Scientist: The target is a VOC family protein from Actinomycetes, possibly a single domain of it, and the binder is a 66-residue minibinder.

Target sequence: MTTLRSTTTRSGVAGIVQVTVPVSDLARSAAWYRDLLGLTYVREFSDAERVTGCALVDWTARYMIALRLRSTIAGAPDLRGEHPIILEATDEAAAERLRARAGELGVAVTGGVHADGTWLEFLDPDGIALRVVHTAAGPSGFLGVGADGFYDAPRLALSGVEARAR

Starting binder: MIDYKEIFKEIAEEKNIAEMSDDELSKLVSDVVDEYAGEITNSEDNFLFMVMLVFGLREYLEEEKQ

In silico complex, binder last:
Amino acid sequence: MTTLRSTTTRSGVAGIVQVTVPVSDLARSAAWYRDLLGLTYVREFSDAERVTGCALVDWTARYMIALRLRSTIAGAPDLRGEHPIILEATDEAAAERLRARAGELGVAVTGGVHADGTWLEFLDPDGIALRVVHTAAGPSGFLGVGADGFYDAPRLALSGVEARAR
Amino acid sequence: MIDYKEIFKEIAEEKNIAEMSDDELSKLVSDVVDEYAGEITNSEDNFLFMVMLVFGLREYLEEEKQ
Repeated sequence: MTTLRSTTTRSGVAGIVQVTVPVSDLARSAAWYRDLLGLTYVREFSDAERVTGCALVDWTARYMIALRLRSTIAGAPDLRGEHPIILEATDEAAAERLRARAGELGVAVTGGVHADGTWLEFLDPDGIALRVVHTAAGPSGFLGVGADGFYDAPRLALSGVEARAR
Repeated sequence: MIDYKEIFKEIAEEKNIAEMSDDELSKLVSDVVDEYAGEITNSEDNFLFMVMLVFGLREYLEEEKQ
């Protein structure tokens, strides 16, 4: 596709509208995500008389987090210890404010500030990890994230398959 | 059938949504979803309707600021 580019993405996809998190307790998780991320609760959803989920929105950043009650999902995945969501903080100060908010809420946080950026990890009430990152060079400024933050040396052997050079 | 764009436009013109707080916008969305609850009874379709409302109203608000 041509670039310098008009205003169109290569695929025509404009972004992610919402991410769904399977949870064991809607009210508890809704409060957790609302209070940590500053999201606004919209409403719950039901099938007949059974509540199946609820939705939270960030009207400024234009994303939503949907919480689905695990007991209403056939074959619900166990995401404990997984990090299905990584958000980008607008800058380092925003990341630091998020760390401070977690402290005020009693939410455990890991990660920290490194030379090339900041990452934070929070565990939601079901043990699902939420990560928030900020890098001065954007996401391409690091190779990966481990328990102690970003790392900058390859750990994945790309036998015959390599990332495209820029 | 349901013209989401027309629904968003009518709401925006009647409710002065440009002056609403995030909480007021979220409440409005919830109320509108309730208005259509008799027609959209499946929770997945109801959720999709809510998603379309949120992003339709947001798009309208951005156009008004242009």

Where do they meet?

Colleague: The binder's second and third helices lie across target strands carrying V42, R43, F45, R62 and M64, and a loop carrying W59. Every structure and binding verdict here is a prediction from a modelled interface, with nothing measured. Each candidate is compared with the baseline, the best design so far.

Scientist: Would R58L, in helix 3, make the binder better?

Colleague: Probably not; predicted binding is weaker. Leucine removes a positive charge beside target R62 and rests against W59, but gives up arginine's hydrogen bond to the W59 backbone. Binder S30 also loosens its hold on target R43. Those losses may outweigh the relief from repulsion.

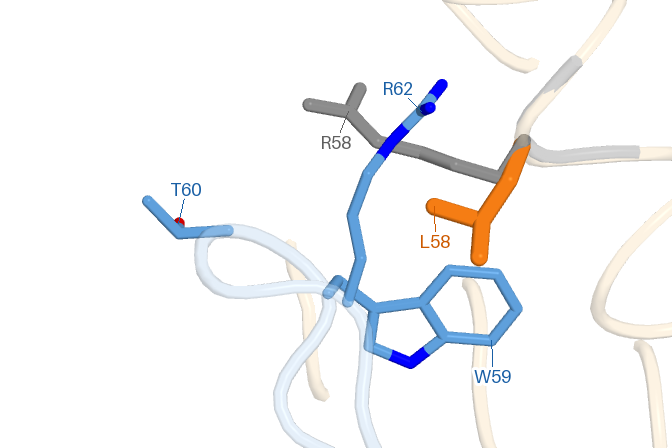
R58L beside target W59, T60 and R62, with the old side chain gray, the new one orange and target residues blue. The close-ups each come from a single predicted structure, whose polar contacts are dashed; some don't hold up in repeat predictions, and the text doesn't count them.

Scientist: Explain what D23V/V51L does to binding.

Colleague: It leaves predicted binding about unchanged. Binder position 23, in helix 2, only grazes target T40 either way. In helix 3, leucine makes less contact with target M64 than valine does, despite being larger. We keep the baseline.

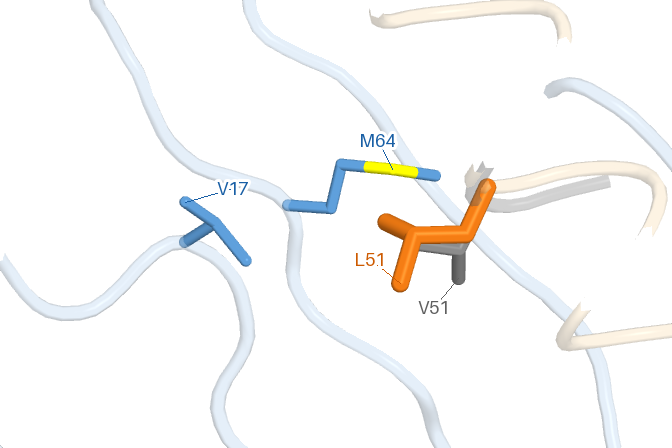
V51L with target V17 and M64.

Scientist: How would L25F change the interaction?

Colleague: It is predicted to weaken it. Phenylalanine still meets target W59 from helix 2, but binder V29 loses contact with target V42 and W59. The larger ring may keep its neighbour from settling.

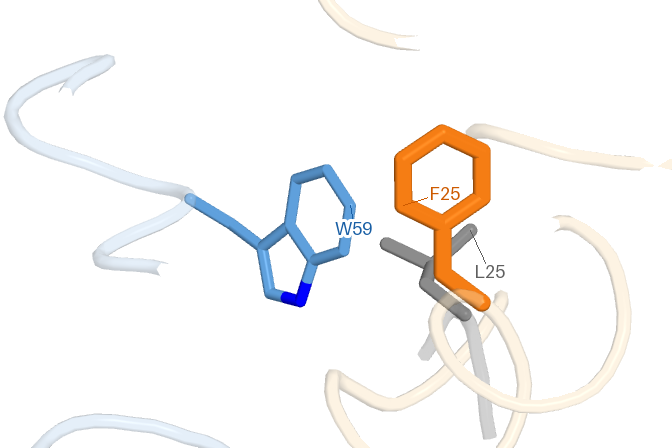
L25F with target W59.

Scientist: Summarise the consequence of V29Q/M50F/L57E/R58P.

Colleague: Greatly reduced predicted binding, with no reliable placement of the binder. In the baseline, binder V29 and M50 cover a hydrophobic patch around target V42. Making one polar and the other bulkier could spoil that fit, and proline could disrupt helix 3, but the effects can't be separated.

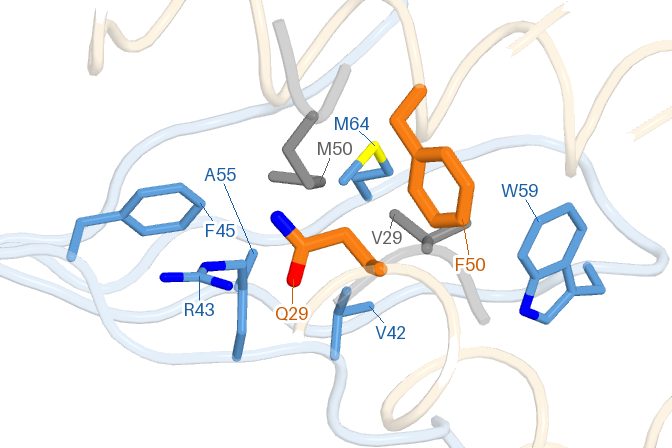
M50F and V29Q laid onto the earlier pose, near target V42, F45, W59 and M64.

Scientist: Would N46S make the binder better?

Colleague: Probably, yes; predicted binding improves, and this becomes the baseline. Serine keeps asparagine's contact with target F45, while binder R58 gains one with W59. A smaller side chain may let helix 3 settle better, though the contacts don't establish that.

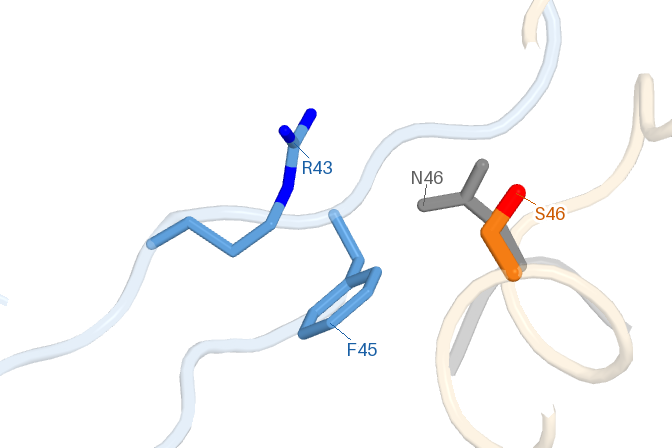
N46S with target R43 and F45.

Scientist: Explain what D34P/R58K does.

Colleague: It impairs predicted binding and shifts the pose. Proline cannot keep aspartate's salt bridge to target R43, and may strain helix 2. Lysine loses arginine's hydrogen bonds to the backbone of target W59 and T60. New hydrogen bonds elsewhere apparently don't compensate.

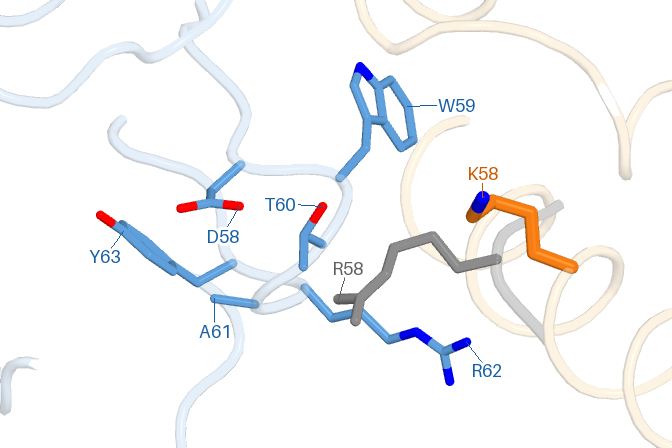
R58K with the target stretch from D58 to Y63.

Scientist: How would I17V/F47L/V51E/R58L change the interaction?

Colleague: It is predicted to strengthen it, so all four carry forward. Binder position 17, in a loop, stays off the interface. L47 keeps phenylalanine's contacts with target F45 and A66 but drops Q18 and A55, E51 still lies against M64, and L58 rests on W59 and R62 without a repelling charge. Binder T41 gains a backbone hydrogen bond with target A48, and V54 reaches target V57.

Scientist: Yet R58L alone looks worse.

Colleague: Its effect may depend on the surrounding residues, or the other mutations may offset it. None can take individual credit.

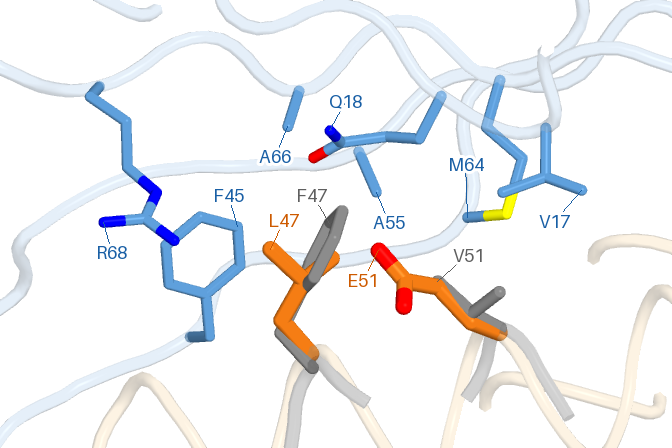
F47L and V51E with target V17, Q18, F45, M64 and A66.

Scientist: Summarise the consequence of L25G/D34E/L58A/E62A.

Colleague: Reduced predicted binding. Binder E34 preserves the salt bridge to target R43, but A62 loses the one to R62. G25 and A58 also give up most of their predecessors' contact with target W59, plausibly leaving its broad ring undercovered.

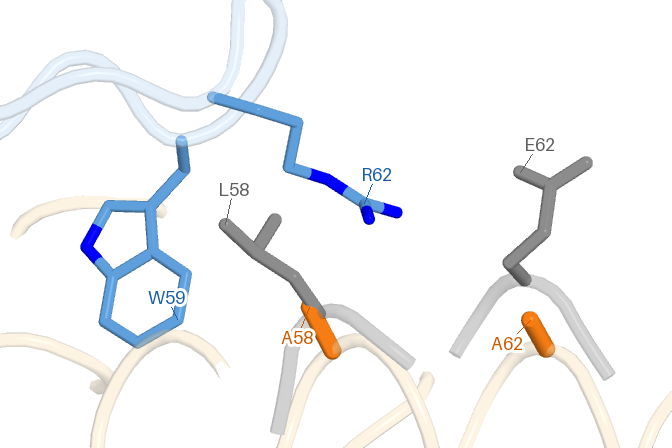
L58A and E62A with target W59 and R62.

Scientist: Would D23E make the binder better?

Colleague: Probably not; predicted binding looks unchanged. The longer glutamate reaches target T40, which aspartate only brushes, but that contact seems worth little. D23 stays.

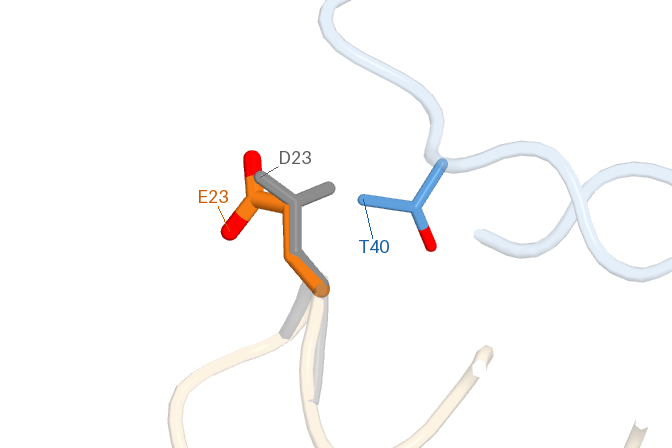
D23E with target T40.

Scientist: Explain what D23L/T41I/M50L/F55L does.

Colleague: It severely impairs predicted binding. Binder L23 remains marginal, I41 loses the backbone bond to target A48, and L50 trades target F45 for A55. L55 abandons the contacts phenylalanine makes with target V17, R62 and M64. Binder S43 also loses contacts with target F45 and D47, so the damage is spread along helix 3.

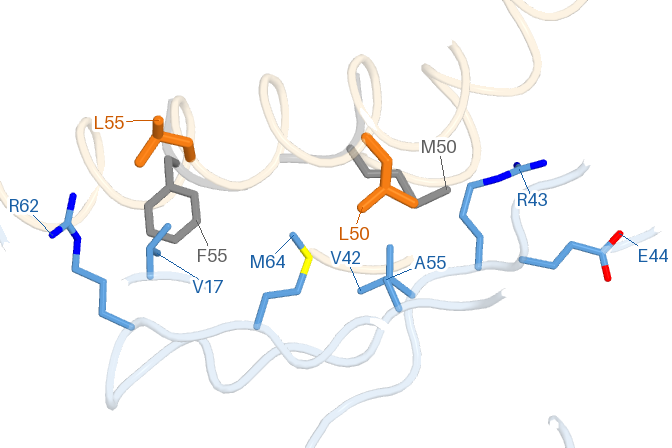
M50L and F55L with target V17, R43, A55, R62 and M64.

Scientist: How would L47M change the interaction?

Colleague: It is predicted to weaken it. Methionine keeps target F45 but loses A66. Binder M50 rearranges its contacts, and the links from binder T41 to target A48 and V54 to V57 disappear. Branched leucine may seat the helix better than a flexible chain.

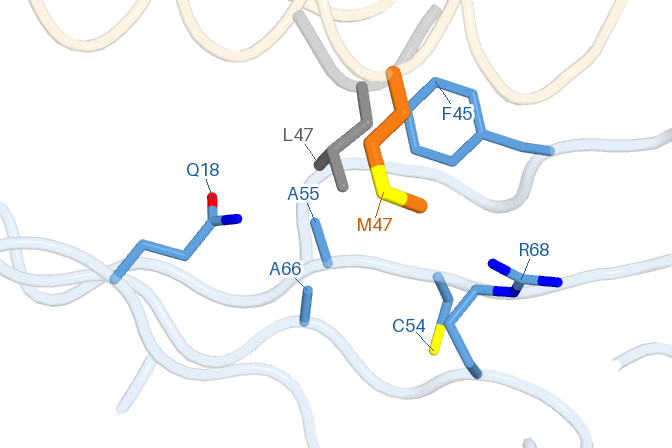
L47M with target Q18, F45, A55 and A66.

Scientist: Summarise the consequence of S46H/L57M/E59D/E62Q.

Colleague: Reduced predicted binding. Histidine adds contact with target F45 and a hydrogen bond to the backbone of target S46, while binder M57 still meets W59. Binder D59 gains a salt bridge to target R62 as Q62 trades its own for a hydrogen bond. The contacts don't readily explain the decline.

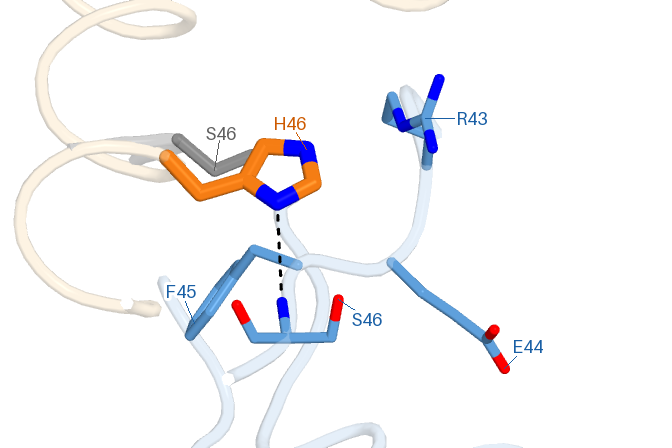
S46H with target R43, E44, F45 and S46.

Scientist: Would L25I/T41Y make the binder better?

Colleague: Probably not; predicted binding is far worse. Isoleucine still touches target W59, but tyrosine loses the loop's backbone bond to target A48. Binder S43 also loses its F45 contact and hydrogen bonds to target D47. Either mutation, or their combination, could be responsible.

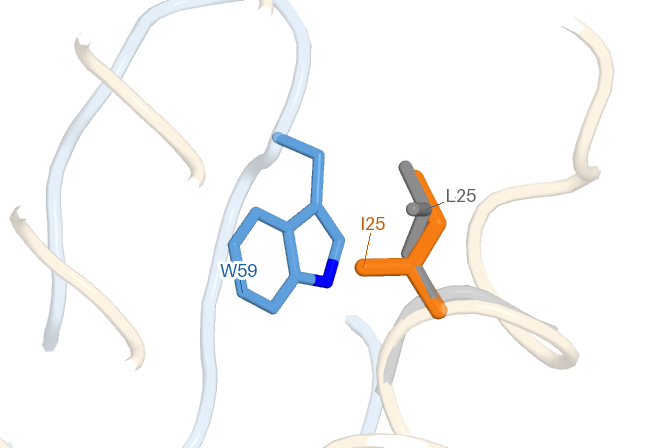
L25I with target W59.

Scientist: Explain what S26E/L57G does.

Colleague: It severely impairs predicted binding, leaving no trustworthy pose. In the baseline, binder S26 hydrogen-bonds to target T40 and W59 while nestling against V42, a space that may be too tight for glutamate. Glycine removes the leucine that meets W59 and could destabilise helix 3.

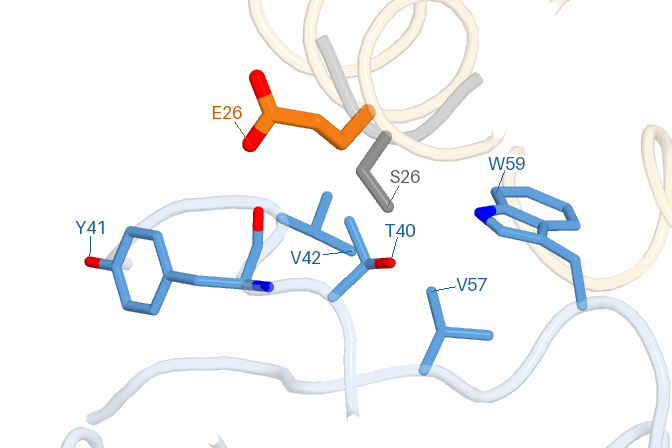
S26E with target T40, V42, V57 and W59.

Scientist: How would T41Y alone change the interaction?

Colleague: It likely wouldn't change predicted binding, so T41 stays. The backbone bond to target A48 fades to a glancing contact, while binder M50 regains target V42. That bond seems dispensable, which suggests the large L25I/T41Y loss comes from isoleucine or the pairing.

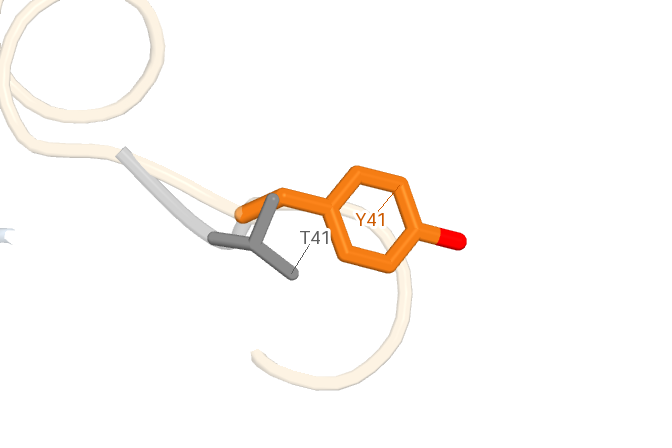
T41Y, with no target residue close enough to be drawn.

Scientist: Summarise the consequence of S46P.

Colleague: Greatly reduced predicted binding. Like serine, proline hardly touches target F45. However, binder S43 loses F45 and its backbone bond with target S46, and binder T41 loses A48. Proline's ring and missing amide hydrogen may distort the start of helix 3.

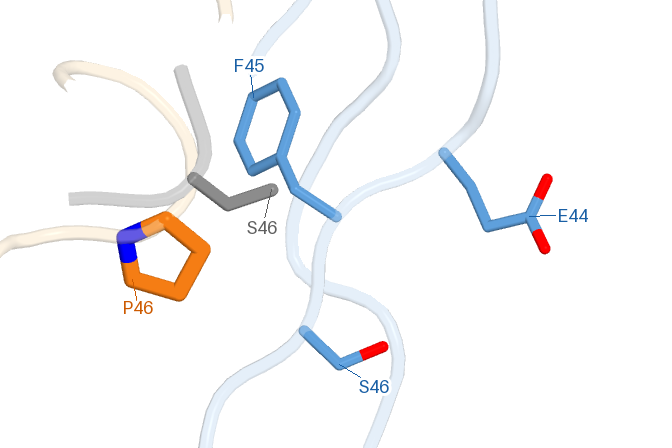
S46P with target E44, F45 and S46.

Scientist: Would L25E make the binder better?

Colleague: Probably not; predicted binding looks unchanged, so L25 stays. Glutamate still lies against target W59, presumably through its carbon chain. Binder S30 gains target V42 while F55 loses M64. Shape may matter more than hydrophobicity here, since glutamate, like leucine, has neither phenylalanine's ring nor isoleucine's branch near the backbone.

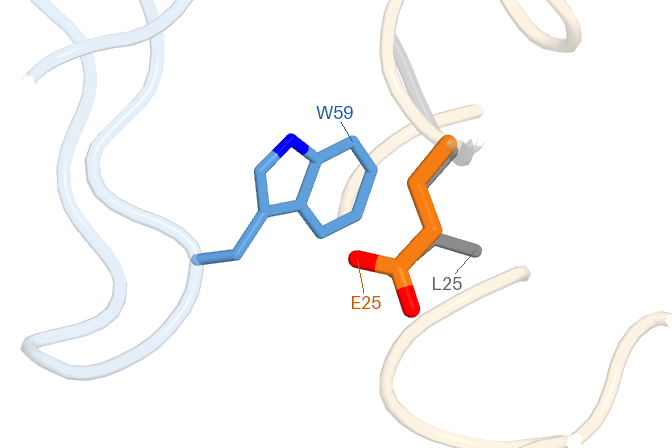
L25E with target W59.

Scientist: Explain what L57I/E59D does.

Colleague: It enhances predicted binding and becomes the baseline. Isoleucine keeps the contact with target W59, and the shorter aspartate forms a salt bridge to R62, which glutamate only skims. Binder S30 and M50 gain target V42, and E51 gains V17. The bridge plausibly helps, but E59D also appears in a weaker candidate and is never tested alone.

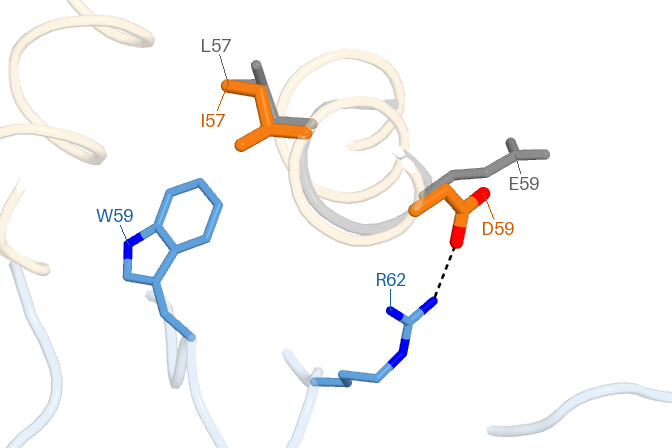
E59D and L57I with target W59 and R62.

Scientist: Which design is best overall?

Colleague: This one, predicted to bind far better than the start, with a confidently modelled interface. It carries I17V/N46S/F47L/V51E/L57I/R58L/E59D.

Final binder: MIDYKEIFKEIAEEKNVAEMSDDELSKLVSDVVDEYAGEITNSEDSLLFMEMLVFGILDYLEEEKQ

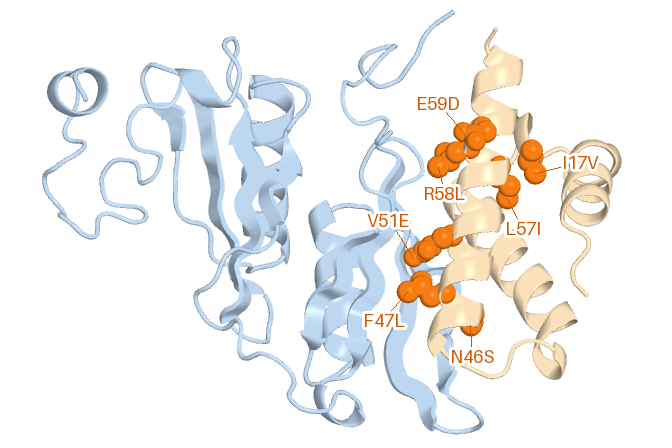
The final complex, with the target pale blue, the binder pale orange and side chains that differ from the start as orange spheres.

Scientist: So what does this target want from a binder?

Colleague: The predictions favor close-fitting cover for its hydrophobic surface. Binder L25, V29, V54, I57 and L58 surround target W59, with small, polar S26 hydrogen-bonding to it. L47 and M50 cover target F45, and aromatic F55 spans V17, R62 and M64. They also favor acidic partners for the target's arginines, binder D34 for R43 and D59 for R62. At the start of helix 3, binder S43 hydrogen-bonds to target S46, D47 and T52, and a small serine suits binder position 46.

Scientist: And what should I avoid?

Colleague: The clearest predicted penalties are proline at binder position 46, phenylalanine at 25 and methionine at 47, with isoleucine at 25 also suspect. Combined mutations caution against enlarging S26, shrinking F55, stripping the side chains around target W59, or placing proline elsewhere in the helices. Positions 23 and 41 look more forgiving. Throughout, the predictions favor side chains that fit while preserving their neighbours' contacts, since an added contact alone need not help.